# Designing a minibinder for a bacterial RING-type domain-containing protein

Target sequence: MATQKFTLVENALDSLEHAILHLNDMPKALTAGTFKRIILDLSHVAELLFKERLRQVHPAFVLADVDKYPSMTAHTVTAADALKRLQRIGSVEFNDSDQSALKTIREKRNEIEHYAFSIDEAEAKVVIGSVLAFIFRFATDEVGLDWADRRINDPAWKRLNQFAEFYEIEKARVLAALEDGEIPIMECPLCSNETFDMEAEVCVLCGHREPVLECKACKADYLYSKVEYEDAGLCPKCEWKDGYATAHCEKY

Starting binder: MLTEEQEEELESVDELFDKAFERLEKELEEDDGLDEEEKEEELEEFEEFREKFMSRLEEHLEEEN

The predicted pose of the binder on its target:
């Protein structure tokens, strides 16, 4: 039987998917037990992503005792030590929102592990949303993860768009990042946000993919979905209408 | 003897430590919450970690040859 390996990224994503599955139970009241499980999962996700970012600098930085390098079984750094190494050596900067989320993770995890705790449902949603938003920012900006394929192919991940305490934060971050760039952006036909990257052919926010087409008459770029079958001959910009436009705007 | 690629790996990590040390020094000079003994302890901890890290990395690279 072949040895099975779980990379740091794969391990982090497994824990994240587990946390998201618990979130999908939110039409029911969010219990303290469900909150506990989600926070423990998200804390684990964060720790594994910190270690992955350290691994990208050099694998020895993942080990608590560097004298054990290149051991595959030696103890790895704690989350706290990983953060210290990321800030000092990895040149990772944590903005105010990141620092708030990190403090929240630490405090809530300590309460869960060491004390009787309680939390009201509205506070729980805000905590979970802010921690998720941090994880998505860090995974995207620091680790370099591409979320599009997972968001398209996994119904659980699509439901994150319905979790306002996360979605509104993530949307604001994505929109701000796109305003700083020079890539052409269009409204996403799936989520209706101004977040569709015309060069990558993907919505940066929701992961929706579709082809970008070029009108043969006016050379304008437009989304495949802007041309329904009945309208296949009409470029949205020039409204060019002849047999050639119809033929060239057919489905991929 | 180290290969050119192994020497480049060591140099790359050493440069990371140089840049990190400069940032640490600046942070400590600007930190009003630490006294001078605490600042010295931070610098000593950093240099001890750096020395241990670079020594182990070089030793490992030599063992691969």
């Amino acid at each position: 039987m072949a040895t099975q390996k779980f990379t740091l990224v794969e391990n982090a994503l497994d824990s994240l998917e587990h946390a998201i599955l618990h979130l999908n139970d939110m039409p029911k009241a969010l219990t303290a037990g469900t909150f506990k499980r989600i926070i423990l999962d998200l804390s684990h996700v964060a720790e594994l992503l910190f270690k992955e970012r350290l691994r990208q600098v050099h694998p020895a930085f993942v080990l608590a005792d560097v004298d054990k390098y290149p051991s595959m079984t030696a103890h790895t750094v704690t989350a706290a030590d990983a953060l210290k190494r990321l800030q000092r050596i990895g040149s990772v900067e944590f903005n105010d929102s990141d620092q708030s989320a990190l403090k929240t993770i630490r405090e809530k995890r300590n309460e869960i592990e060491h004390y009787a705790f309680s939390i009201d449902e509205a506070e729980a949603k805000v905590v979970i949303g802010s921690v998720l938003a941090f994880i998505f920012r860090f995974a995207t900006d620091e680790v370099g993860l591409d979320w599009a394929d997972r968001r398209i192919n996994d119904p659980a991940w699509k439901r994150l768009n319905q979790f306002a305490e996360f979605y509104e934060i993530e949307k604001a971050r994505v929109l701000a990042a796109l305003e700083d760039g020079e890539i052409p952006i269009m409204e996403c036909p799936l989520c209706s946000n101004e977040t569709f990257d015309m060069e990558a052919e993907v919505c940066v926010l929701c992961g929706h993919r579709e082809p970008v087409l070029e009108c043969k008459a006016c050379k304008a770029d437009y989304l495949y979905s802007k041309v329904e079958y009945e309208d296949a001959g009409l470029c949205p910009k020039c409204e060019w209408k002849d047999g050639y436009a119809t033929a060239h705007c057919e489905k991929y | 003897m180290l290969t050119e690629e192994q020497e480049e790996e060591l140099e790359s990590v050493d440069e990371l430590f140089d840049k990190a040390f400069e940032r640490l020094e600046k942070e400590l000079e600007e930190d009003d919450g630490l006294d001078e003994e605490e600042k010295e302890e931070e610098l000593e901890e950093f240099e001890e970690f750096r020395e241990k890290f670079m020594s182990r990395l070089e030793e490992h690279l030599e063992e691969e040859n």

Every structure and binding outcome described here is a computational prediction, not a measurement.

## Helix 1 and the target's nonpolar patch

Q: What does F17I+E45A do to the starting binder, our first template?

A: It is predicted to bind far worse. In the template, binder F17 packs against target F61 and I89, and binder E45 forms a salt bridge with target K84. Isoleucine lacks the ring and alanine the charge, so either loss could matter. The mutant has no reliable pose to inspect.

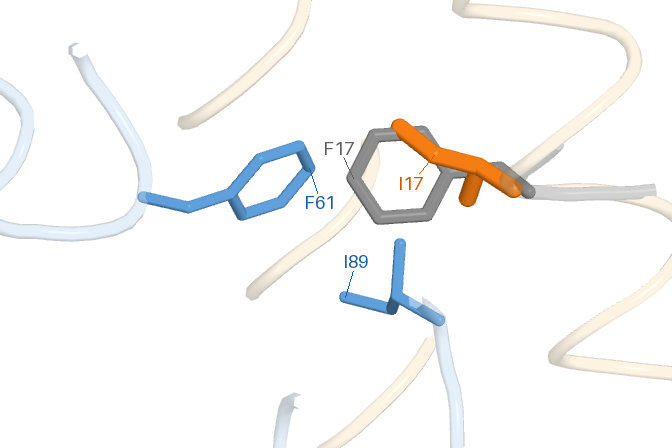
F17I overlaid on the earlier pose by target F61 and I89, with the old side chain gray, the new orange and target residues blue. Dashes in these pictures mark polar contacts in a single prediction; some don't hold up in repeat predictions, and the text doesn't count them.

Q: How does L16K+E45K fare?

A: The modelled interface deteriorates sharply, leaving placement uncertain. Binder L16 lies against the nonpolar target V57 and I89, a poor setting for a charge, and a lysine at 45 might repel target K84.

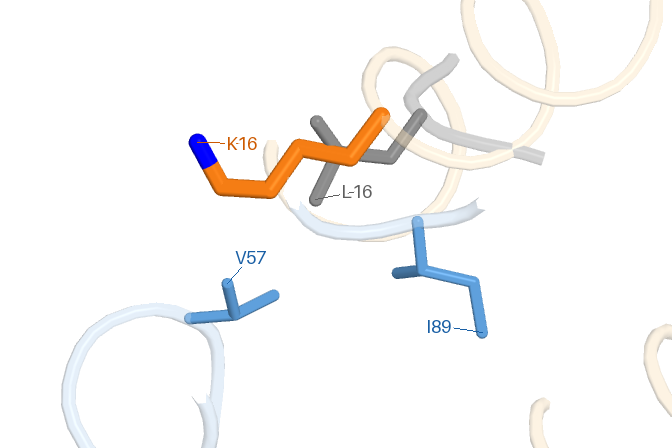
L16K with target V57 and I89.

Q: What about F17Y+R23F?

A: Binding is far less likely, by the model, and no clear pose emerges. Tyrosine may bring a hydroxyl into the greasy contact with target F61 and I89. Binder R23 only grazes target Q87 and S91, so its old contacts explain little.

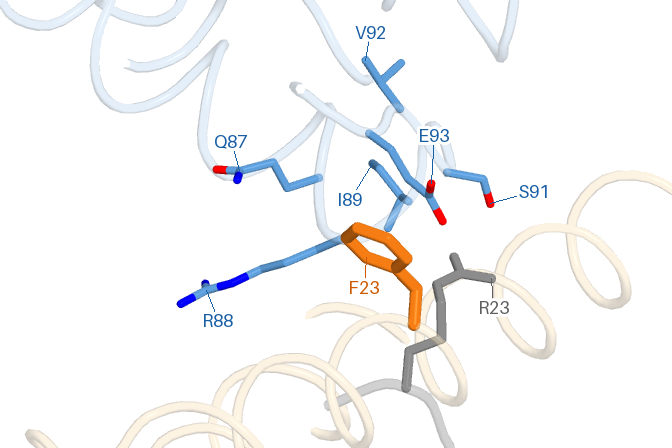
R23F with target Q87, R88, I89 and S91.

Q: What follows from F17L+E27K?

A: Predicted binding is much worse, without a dependable pose. Binder E27 has no stable target contact, so suspicion falls on losing the F17 ring, although the charge reversal could act indirectly.

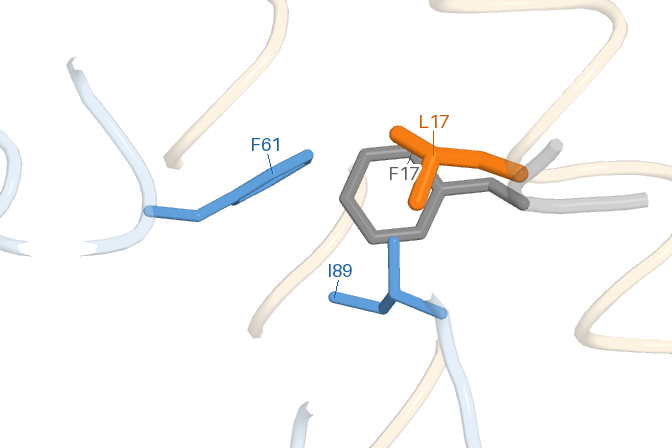
F17L with target F61 and I89.

## Helix 2, from target H58 to P70

Q: How does the binder respond to F49V+R56K?

A: It is predicted to bind far worse and cannot be placed with confidence. Binder F49 packs against target F61, V66, R85 and I89, a space valine probably underfills. Binder R56 lies along target D67 and Y69 and hydrogen-bonds to their backbone, which lysine may not manage despite its similar charge.

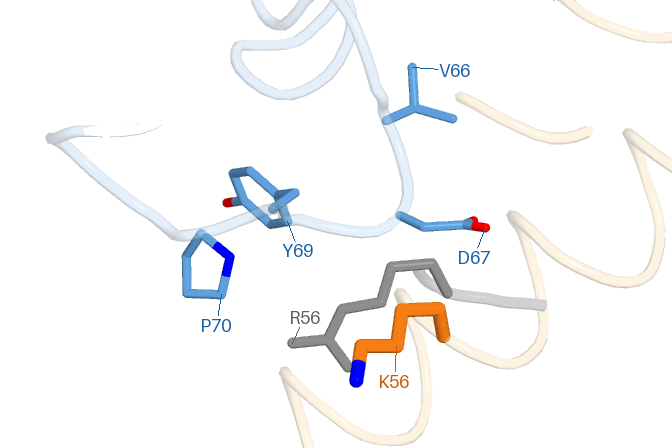
R56K with target V66, D67, Y69 and P70.

Q: What happens with E45D+K52Y?

A: The modelled interface deteriorates badly, and the pose is unresolved. Binder K52 forms salt bridges with target D65 and D67, which neutral tyrosine cannot do. The shorter aspartate at 45 may also fall short of target K84.

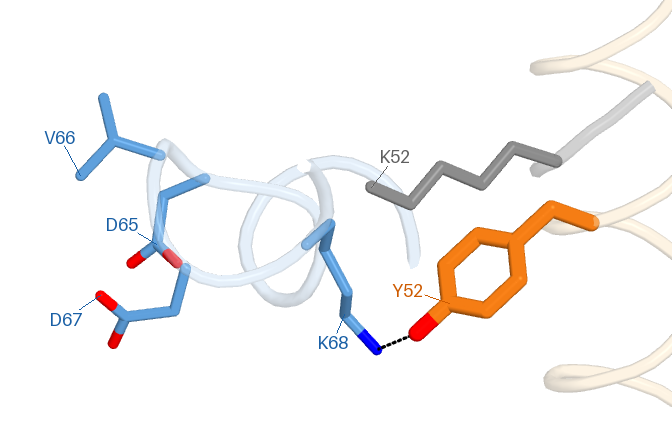
K52Y with target D65, V66 and D67.

Q: Where does F53Y+L57Q lead?

A: The model makes binding far less likely and finds no convincing pose. Binder F53 sits against target H58, A60, F61 and V66, where an added hydroxyl may not fit. Glutamine also puts a polar group at 57, where leucine brushes target H58 and Y69.

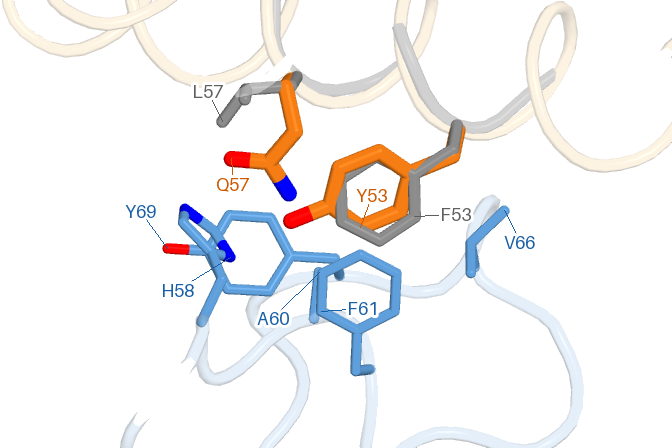
F53Y+L57Q overlaid on the earlier pose by target H58, A60, F61, V66 and Y69.

Q: What is the effect of F49Y+F53V?

A: The design is predicted to bind better and becomes the template. Binder Y49 gives up target V66 and I89 but still packs against F61 and R85, adding a hydrogen bond to R85. The smaller binder V53 keeps target F61 and V66 while leaving H58 and A60, and binder L57 now rests on target Y69. The helix may seat more comfortably, but neither mutation can take sole credit.

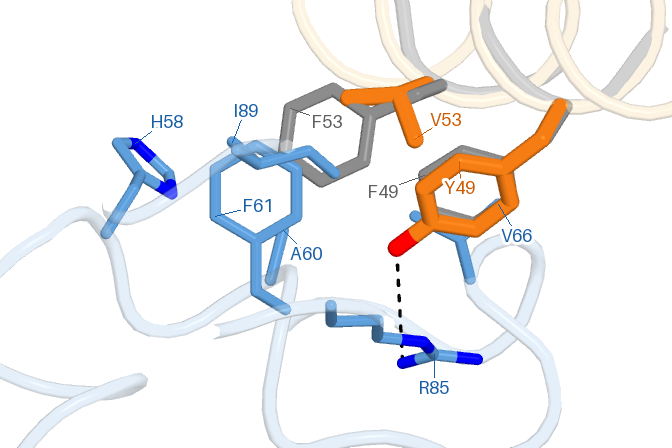
F49Y+F53V with target H58, A60, F61, V66, R85 and I89.

## Both helices, from target V57 to S91

Q: What does R23I+L24S do to this template?

A: Predicted binding falls steeply, with no trustworthy pose. Binder R23 now packs against and hydrogen-bonds to target S91, a bond isoleucine's side chain cannot make. Binder L24 hardly reaches target R88, though serine there might destabilize the helix.

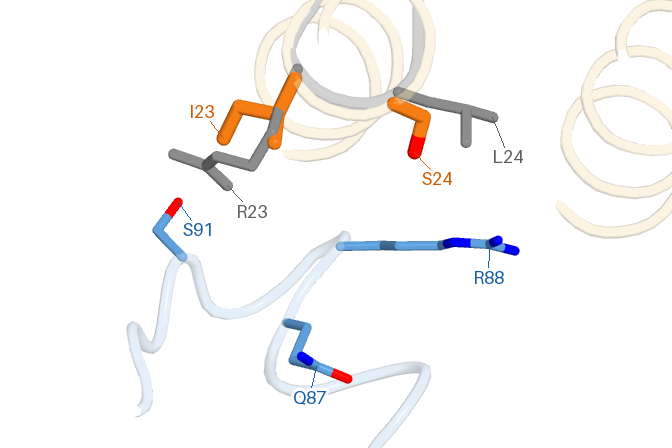
R23I+L24S overlaid on the earlier pose by target Q87, R88 and S91.

Q: How does Y49V+R56L turn out?

A: It is far less likely to bind, by the model, and its placement is uncertain. Valine removes the ring and hydroxyl that engage target F61 and R85. Leucine cannot replace arginine's hydrogen bond to the target Y69 backbone. Either loss could be responsible.

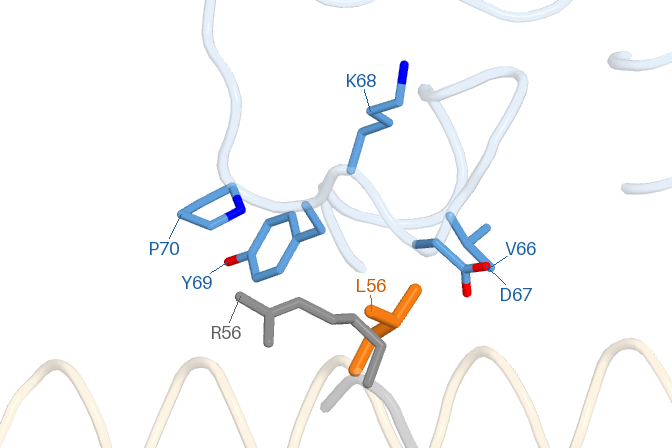
R56L with target V66, D67, Y69 and P70.

Q: What comes of L16I+L57V?

A: The modelled interface improves greatly, giving a new template. Binder L16 makes only glancing contact with target V57 and I89 in the previous template, whereas I16 packs against them. The binder's V57 keeps leucine's partners, target H58 and Y69. These branched side chains may fit more snugly, though the contacts only partly explain so large a gain.

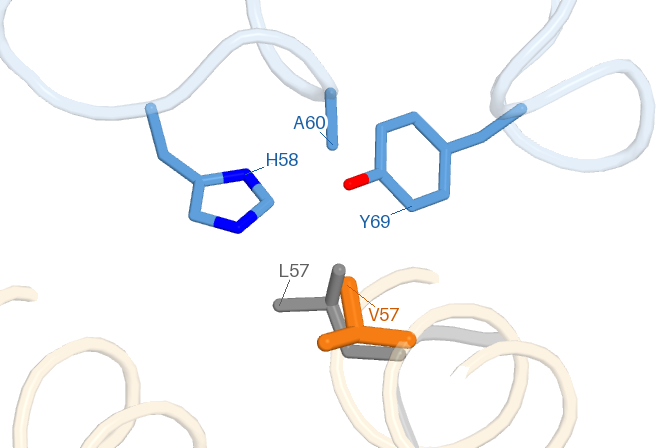
L57V with target H58, A60 and Y69.

Q: And E9D+R56S?

A: It is predicted to bind much worse, without a settled pose. Both side chains shorten. Aspartate may miss binder E9's hydrogen bond to target H58, and serine probably cannot match arginine's reach along target D67 and Y69.

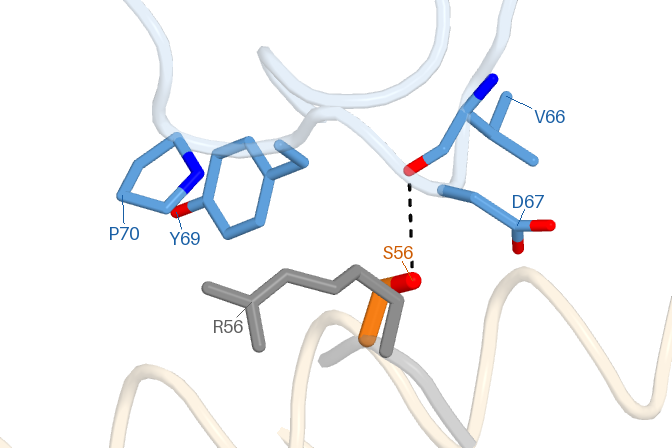
R56S with target V66, D67, Y69 and P70.

## The interface center and its polar rim

Q: What results from F17I+E42K?

A: The modelled interface deteriorates severely, though a pose remains. Binder I17 still packs against target F61. Binder E42's faint contact with target R88 disappears with lysine, perhaps through repulsion, and binder Y49 loses its hydrogen bond to target R85. The effect thus seems to spread beyond the mutated positions.

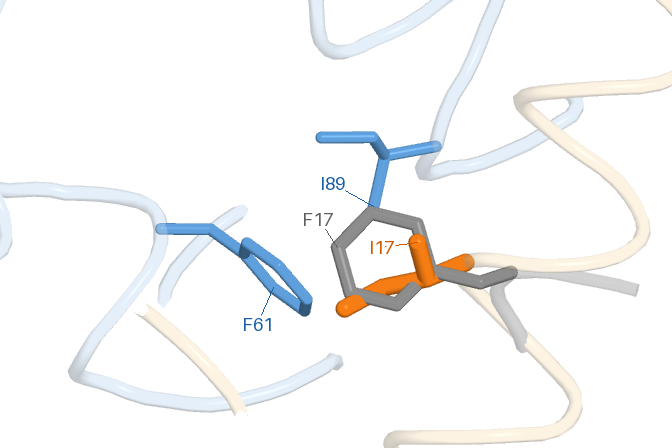
F17I with target F61 and I89.

Q: How does E9K+R23Y compare with the template?

A: By the model, it is far less likely to bind and has no firm pose. Lysine cannot accept a hydrogen bond from target H58 as glutamate can. Tyrosine probably cannot reproduce binder R23's hydrogen bonds to target S91 and the R88 backbone.

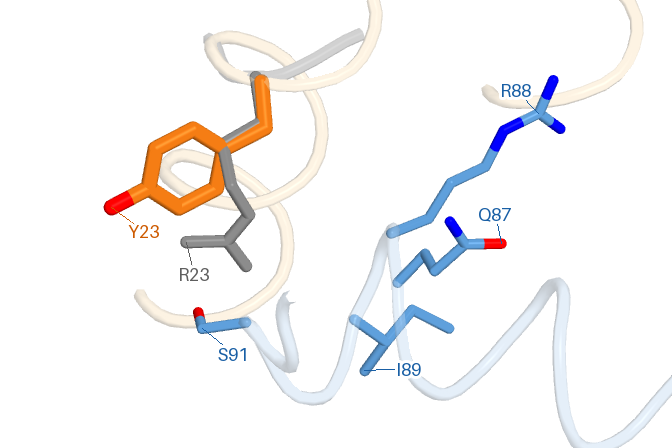
R23Y overlaid on the earlier pose by target Q87, R88, I89 and S91.

Q: What does E42H+V57T bring?

A: Predicted binding is far worse, and the pose is unreliable. Threonine resembles valine in shape but would press a hydroxyl against target H58 and Y69. Histidine removes a negative charge near target R88, although that contact is marginal in the template.

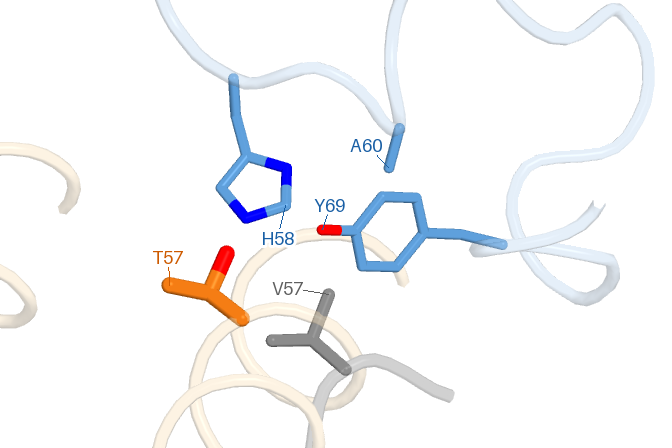
V57T with target H58, A60 and Y69.

Q: What happens with K19E+K52R?

A: The design is predicted to bind better and is carried forward. Binder K52 pairs with target D67 in the template, while R52 also bridges to D65 and keeps the packing on V66. Arginine's broad charged tip plausibly suits these neighboring acids. Binder F17 regains target I89 too. Neither residue at 19 holds a target contact, but an indirect contribution remains possible.

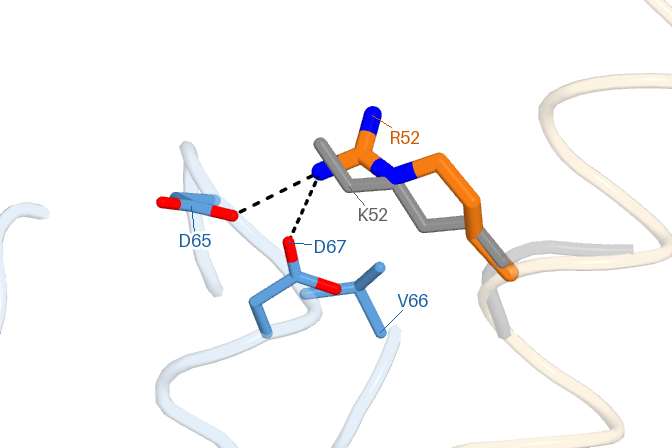
K52R with target D65, V66 and D67.

## The whole interface

The best design carries L16I+K19E+F49Y+R52 in place of the corresponding starting residues, together with F53V+L57V. It is predicted to bind far better than the start, with a confidently modelled interface.

Final binder: MLTEEQEEELESVDEIFDEAFERLEKELEEDDGLDEEEKEEELEEFEEYRERVMSRVEEHLEEEN

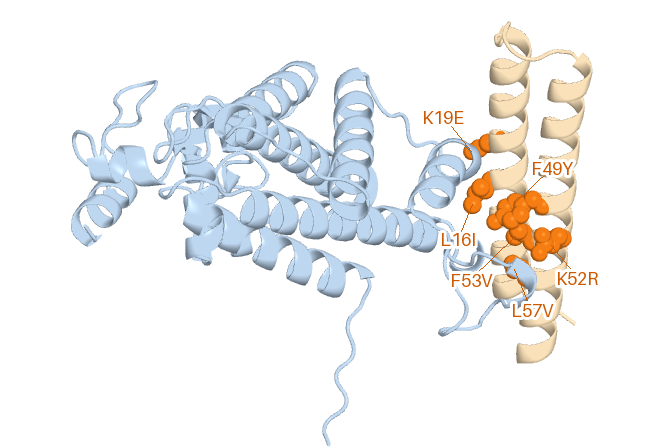
The final complex, with the target pale blue, the binder pale orange and mutated side chains as orange spheres.

Because every design changes a pair of residues, preferences at single positions are inferences.

At the center, the predictions favor nonpolar packing on target V57, F61, V66 and I89. That means an aromatic F17 and compact I16, A20 and V53 on the binder, with Y49 adding a hydrogen bond to target R85. Binder V13, V57 and H60 extend the packing across target H58, Y69 and P70.

At the rim, they favor long polar side chains. Binder R52 meets target D65 and D67, while binder R23 and R56 reach the target backbone at R88 and Y69. Binder E9 hydrogen-bonds to target H58, and binder E42 ends up in a salt bridge with target R88.

The predictions argue against replacing binder F17, R23 or R56, shortening or reversing the charge of E9, or removing the ring at 49. They also disfavor polar groups at 16 and 57, tyrosine at 52 or 53, and loss of glutamate at 42 or 45, although E45's salt bridge is absent from the final interface.